The starting design is a helical minibinder of 85 residues, set against an interleukin family protein from the aardvark, Orycteropus afer afer.

Target sequence: MTFFLCSVQARSIKRCSPSMDTNPVKESFQGIKGAIQTKDTLKNVTILSNLHSIKVLSPLDMCCVTRELLEFYVERVFKYREKLSLQISRAVSSISNSFLALQRTVQPCKEHNLCPCSEEATDATRNINNNYEELEVQSAVIKSLGELDVFIAWIDKNYHQETSTA

Starting binder sequence: NDEEEEDEFFEESIEWFKKMFKKIVKEAKKGDKKAKKKAIRKIKRILKNIKIFMKFVKDKNKKLYKKFKKVFKKYQKLLKKLENQ

Co-folded model of the target and the binder:
């Protein structure tokens, strides 16, 4: 009995295997993009302002930034979906489920120390949280939803690199 | 199959580091002291990250460990060259 349990415990630790399929998010976002743009009155404000300046020097940097931004959207933005129109709320619920699935692919990487954050990545994610907190919550939520395409493009650039180098 | 996907991730990571090496060599060849210092900082961070991969795979997959070690030595040699200029 104990030999059986020890063997199972030894094999229960999952190795890091991040998976970044953004297609479900893209499809759900396209359905609400127009509605979000109509509600976003802060056209010259950017919450994800430093995302493109983060120096990605390894797949570990990519893991860190991806994990932090997934957490940002799940914990700060998608929580407020019930305060949005029914059409937007339904799309955000679908996007939230996709983000939770993505989080599950990176969580083992964090647990095995394969997702360390550089000082630059930590500062960038702190800046994103500060930009969010500087706005009234409804405006911050709408603005953050409108910037999903910025985040998706960043993921595609870093995880699906072969086709975008031309 | 989770084991095949995980091995693919580490193989892709090795290729990522190889491609980044070529980029850093090009940046360092532009030749001013500022570009050289920047390349040195990048290489030091990259060596740290490769060592994290090496530590993880060392007792799990000797073939992957040797591949990461080869890339690590390549960056280490470049770092020493740049620091001696």

Two binder helices face the target. From helix 1, F9, S13, W16 and F17 gather around the target's P59, with W16 lying along the whole stretch from V56 to P59, while F10 reaches the target's L114. From helix 2, K42, R45 and I46 meet the target's L57, N49 hydrogen-bonds to its S58, and I52 and F53 cover its L60. Farther along, the binder's F56 rests against the target's H112 and L114.

All structures here, and all verdicts on whether binding rises, falls or holds, come from computation rather than measurement. Each variant carries one mutation and is compared with the baseline, the best design up to that point.

## Variant 1: F9→L

The binder's F9, in helix 1, lies against the target's C16 and P59. If F9→L is applied, predicted binding goes down sharply, and the baseline stays as it is. The variant cannot be placed on the target with confidence, so there are no new contacts to read. Leucine is hydrophobic but smaller and branched, and it may fail to cover the surface that a flat ring covers.

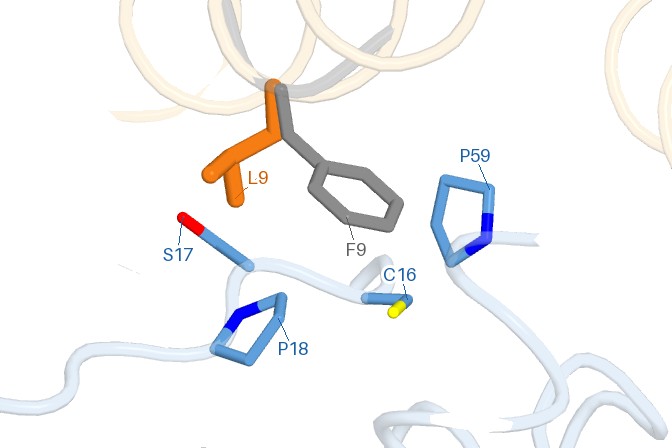
F9→L laid onto the baseline pose near the target's C16, S17, P18 and P59, with the old side chain gray, the new one orange and target residues blue. Each close-up shows one of several predicted models, with close polar atoms joined by dashes; only those that persist from model to model count as bonds in the text.

## Variant 2: I52→M

I52, in the binder's helix 2, touches the target's L60. Benchmarked against the baseline, the I52→M variant ranks far lower for predicted binding and is dropped. No reliable pose emerges. Methionine is longer and more flexible than isoleucine, so one possibility is that L60 needs a compact, firm partner.

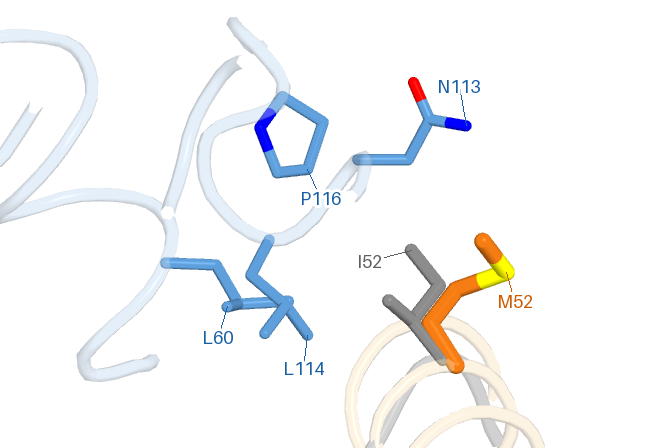
I52→M laid onto the baseline pose, with the target's L60, N113, L114 and P116.

## Variant 3: F56→L

Also in helix 2, F56 sits against the target's H112 and L114. In silico, F56→L should lower affinity substantially, and it is not kept. Again the binder's placement is uncertain. An aromatic ring can meet both a histidine and a leucine, and the shorter side chain plausibly cannot span the pair.

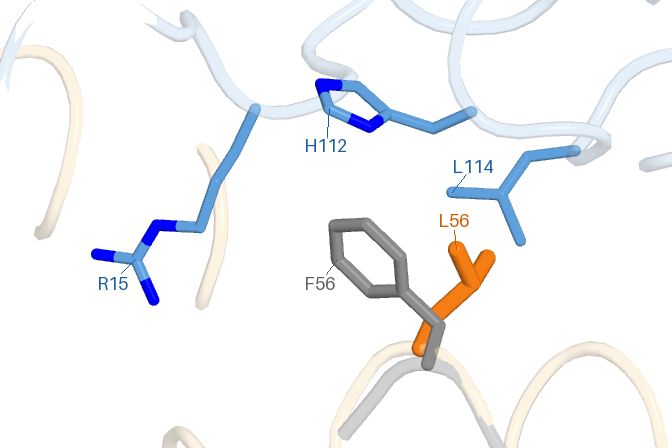
F56→L laid onto the baseline pose, with the target's R15, H112 and L114.

## Variant 4: R45→Q

The binder's R45, in helix 2, leans on the target's L57 and forms salt bridges with its D61 and E120. R45→Q is predicted to be roughly binding-neutral, and the baseline keeps arginine.

Glutamine retains the L57 contact but loses both salt bridges, and the binder's F17 loses touch with the target's P59. The ion pairs therefore seem to add little overall. This is common for exposed charges, which must give up favorable contact with water in order to pair.

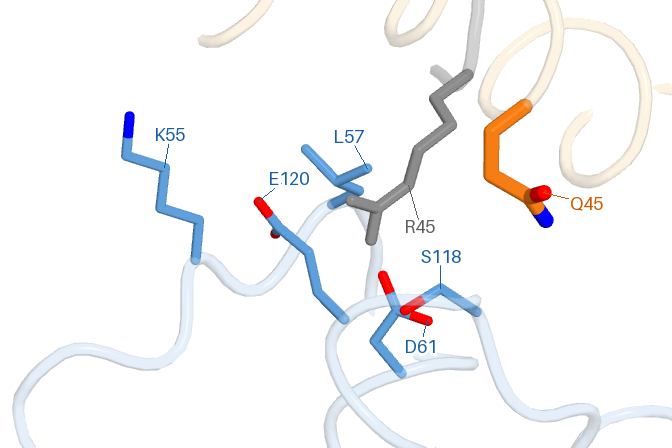
R45→Q among the target's K55, L57, D61, S118 and E120.

## Variant 5: F53→N

F53, in helix 2, covers the target's P59 and L60. For F53→N, the direction of predicted binding is steeply downward, and the variant is set aside. It yields no trustworthy complex. A small polar amide is presumably a poor substitute for a broad ring over two nonpolar side chains.

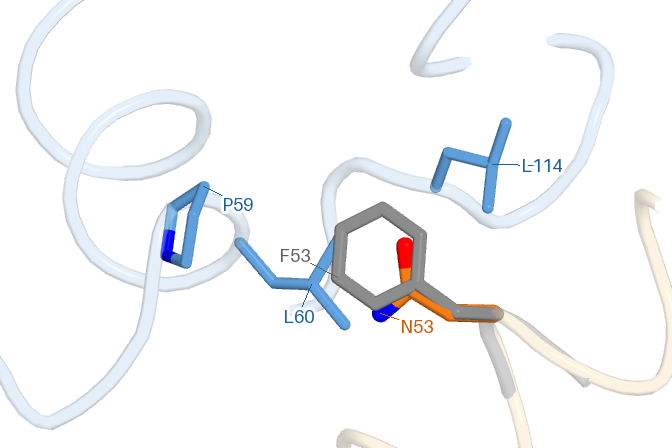
F53→N laid onto the baseline pose, with the target's P59, L60 and L114.

## Variant 6: F56→Y

This mutation adds a hydroxyl to the binder ring that touches the target's H112 and L114. Basically, F56→Y pushes predicted binding upward, and this variant becomes the baseline.

Tyrosine keeps the same two partners, so these contacts alone do not explain the gain. Taken with the leucine variant, the result suggests that position 56 needs an aromatic ring and has room for a polar tip.

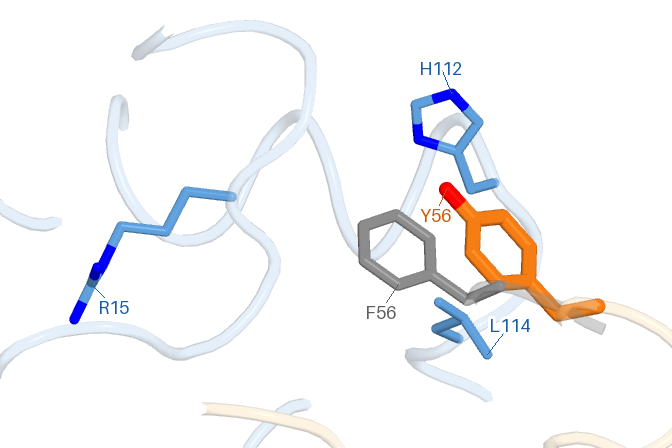
F56→Y beside the target's R15, H112 and L114.

## Variant 7: R45→K

In the Y56 baseline, R45 still touches the target's L57, D61 and E120, and it also hydrogen-bonds to the backbone of K55. If R45→K is applied, binding is expected to go down, so arginine stays.

Lysine keeps only the salt bridge to E120. The pose shifts, bringing the binder's F9 onto the target's P18 and the binder's S13 onto P59. Compare glutamine, which loses the charge, keeps L57 and holds level. Contact with L57 may matter more here than positive charge, although the two variants come from different baselines.

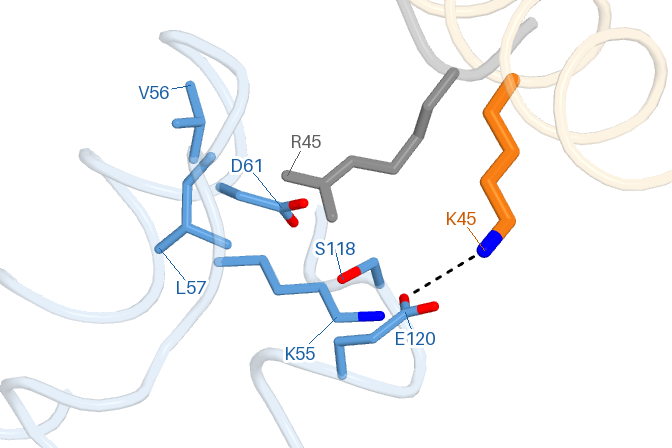
R45→K among the target's K55, V56, L57, D61, S118 and E120.

## Variant 8: E6→S

E6, early in the binder's helix 1, only grazes the target's I13 and K14. Against the baseline, E6→S ranks lower for predicted binding and is not carried forward.

Serine contacts the target's R15 and the binder moves, so that its F9 reaches the target's P18 while its R45 loses the hydrogen bond to the K55 backbone. Removing a negative charge near the target's basic K14 and R15 may contribute, as may serine's weaker preference for helices.

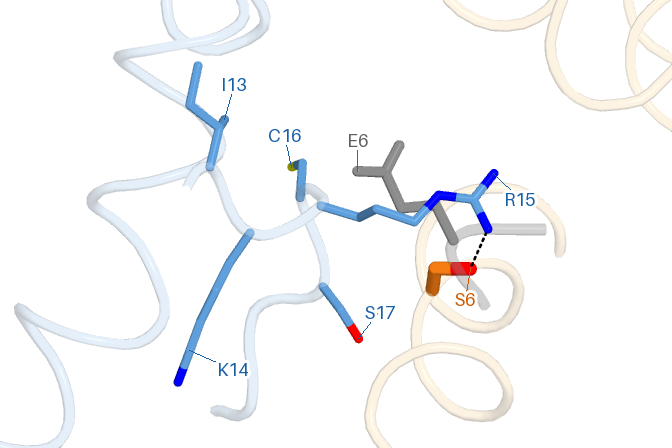
E6→S beside the target's loop from I13 to S17.

## Variant 9: F9→S

In the current baseline, the binder's F9 rests on the target's C16. In silico, F9→S should greatly reduce affinity, and the baseline is unchanged. Serine makes only glancing contact with the target's K14, C16 and S17. As with leucine, the likely cost is the loss of the ring's broad surface.

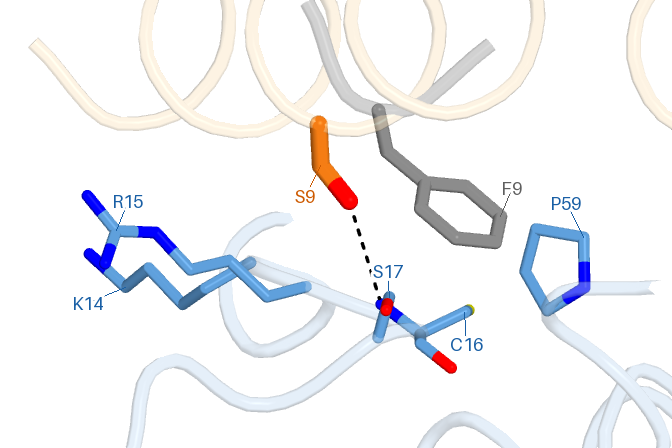
F9→S with the target's K14, R15, C16, S17 and P59.

## Variant 10: E12→P

E12, in the binder's helix 1, has no consistent partner on the target. E12→P is a large loss for predicted binding and is discarded.

The binder adopts a different pose, with P12 against the target's E136. Proline lacks the backbone NH that a helix needs for hydrogen bonding, so it probably distorts the helix carrying the binder's F9, W16 and F17.

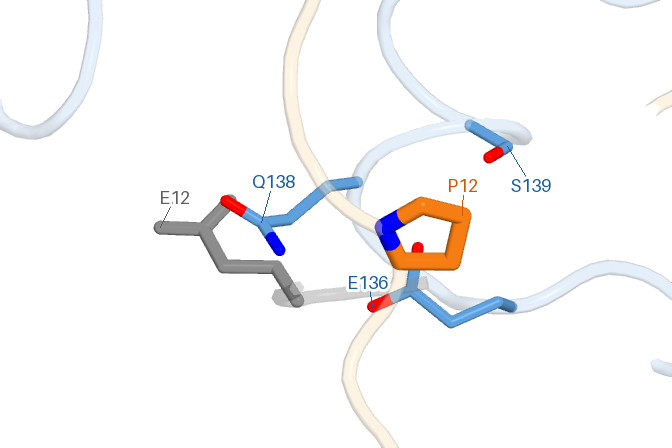
E12→P, with the old binder laid onto the new pose near the target's E136, Q138 and S139.

## Variant 11: F9→L with Y56

F9→L now enters the Y56 baseline, where the binder's F9 touches the target's C16. The computed direction for binding is strongly downward, and phenylalanine remains. Once more no dependable pose appears, so tyrosine at position 56 apparently cannot make up for the missing ring.

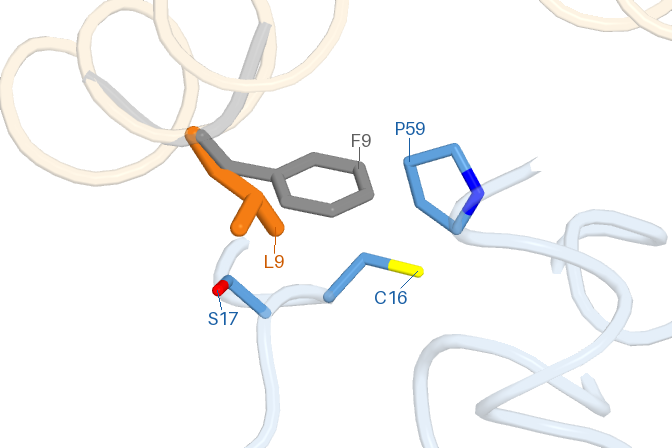
F9→L laid onto the baseline pose, with the target's C16, S17 and P59.

## Variant 12: F9→W

Here the binder ring lying on the target's C16 is enlarged. F9→W pushes modelled binding upward, and the new baseline carries both W9 and Y56.

Tryptophan spreads across the target's R15, C16 and P59 and hydrogen-bonds to S17. The indole offers more flat surface and an NH donor, which probably lets it engage both this loop and P59. That reading also fits leucine and serine, which offer less surface and fare much worse.

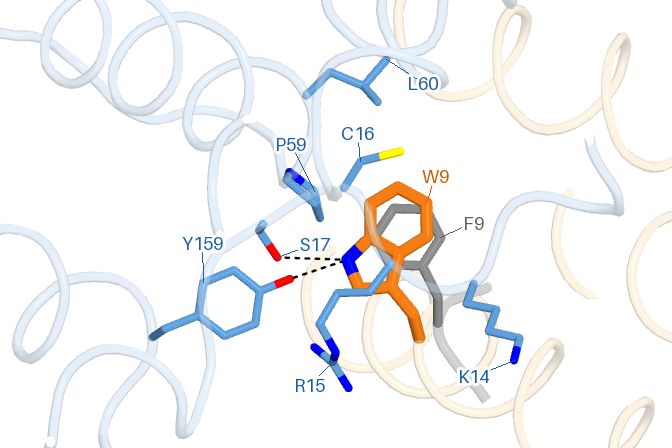
F9→W with the target's K14 to S17, P59, L60 and Y159.

## Variant 13: K60→R

The binder's K60 sits in a loop and makes no lasting contact with the target. If K60→R is applied, predicted binding stays about flat, and lysine is retained. Arginine just brushes the target's H112. The swap preserves charge at the rim of the interface, where it probably has little to change.

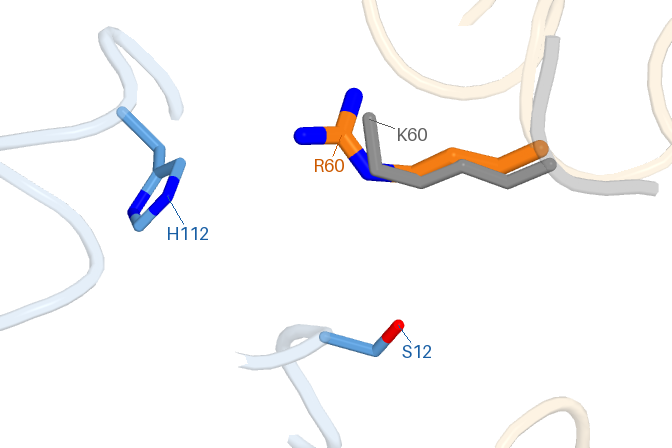
K60→R near the target's S12 and H112.

## Variant 14: E12→P with W9

In the W9 baseline, the binder's E12 forms a salt bridge with the target's R15. Benchmarked against that design, E12→P ranks far lower for predicted binding and is dropped. This time no pose is convincing. Proline cannot form the salt bridge, but it is also costly in the baseline that lacks that bridge, so helix distortion is the likelier common cause.

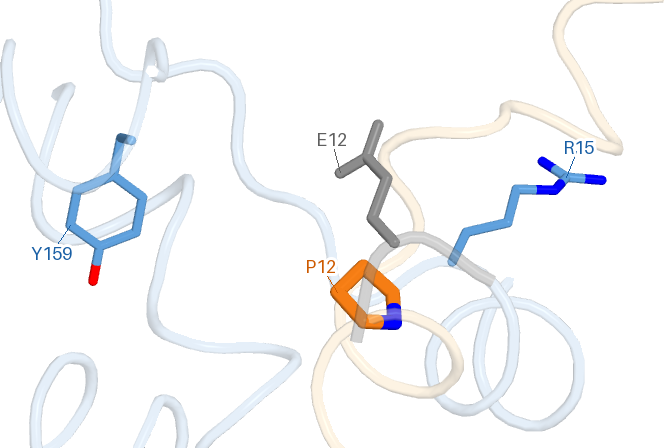
E12→P with the target's R15 and Y159.

## Variant 15: I43→T

I43, in the binder's helix 2, has no steady partner on the target. In silico, I43→T should leave affinity about the same, and the baseline keeps isoleucine. Threonine also stays clear of the target, and its similar branched shape may help the helix tolerate it.

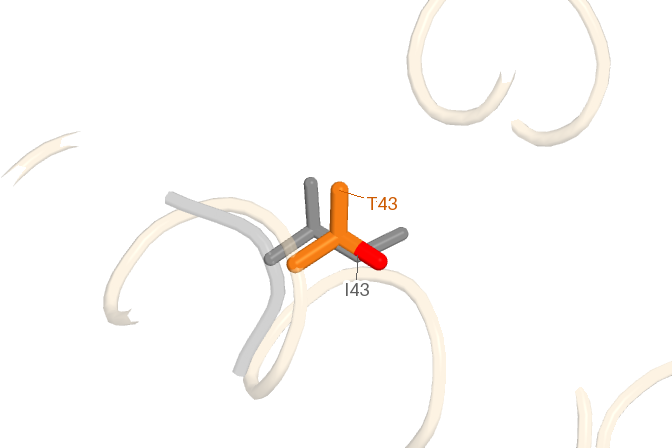
I43→T, with no target residue close enough to be drawn.

## What the target wants

The best design overall is variant 12, which carries F56→Y and F9→W. It ranks far above the starting design for predicted binding, and its interface is modelled with confidence.

Final binder sequence: NDEEEEDEWFEESIEWFKKMFKKIVKEAKKGDKKAKKKAIRKIKRILKNIKIFMKYVKDKNKKLYKKFKKVFKKYQKLLKKLENQ

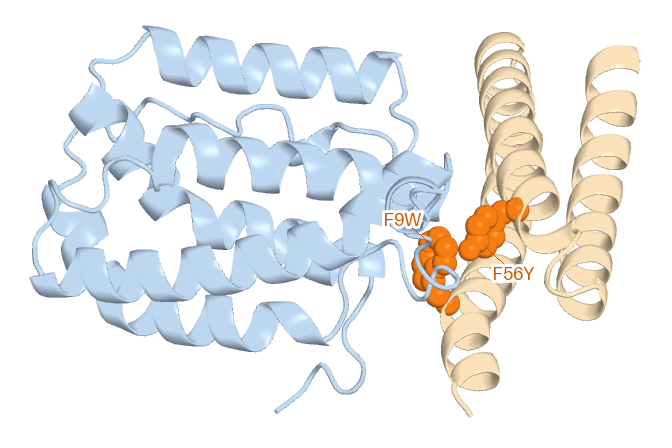
The whole final complex, with the target pale blue, the binder pale orange and the side chains that differ from the start shown as orange spheres.

The predictions favor a largely hydrophobic face over the target's V56 to L60, flanked by aromatic rings that can also form hydrogen bonds. On one side, binder position 9 does best with tryptophan, against the target's R15 to S17 and P59. On the other, position 56 does best with tyrosine. In the final model it touches the target's I13, H112 and L114 and hydrogen-bonds to the I13 backbone, which may explain its advantage.

Between them, the predictions favor keeping the binder's aromatic F53 over P59 and L60, and its compact I52 against L60 and P116. The binder's W16, F17, M20, K42, I46 and N49 complete the contact with this stretch, though none is tested by mutation. Position 45 appears to need a side chain that stays against the target's L57, as arginine and glutamine do. The predictions also favor glutamate over serine at binder position 6, while positions 43 and 60 tolerate the substitutions tried.

The changes they disfavor most are smaller, nonaromatic residues at binder positions 9, 53 and 56, methionine at 52, and proline at 12 within helix 1.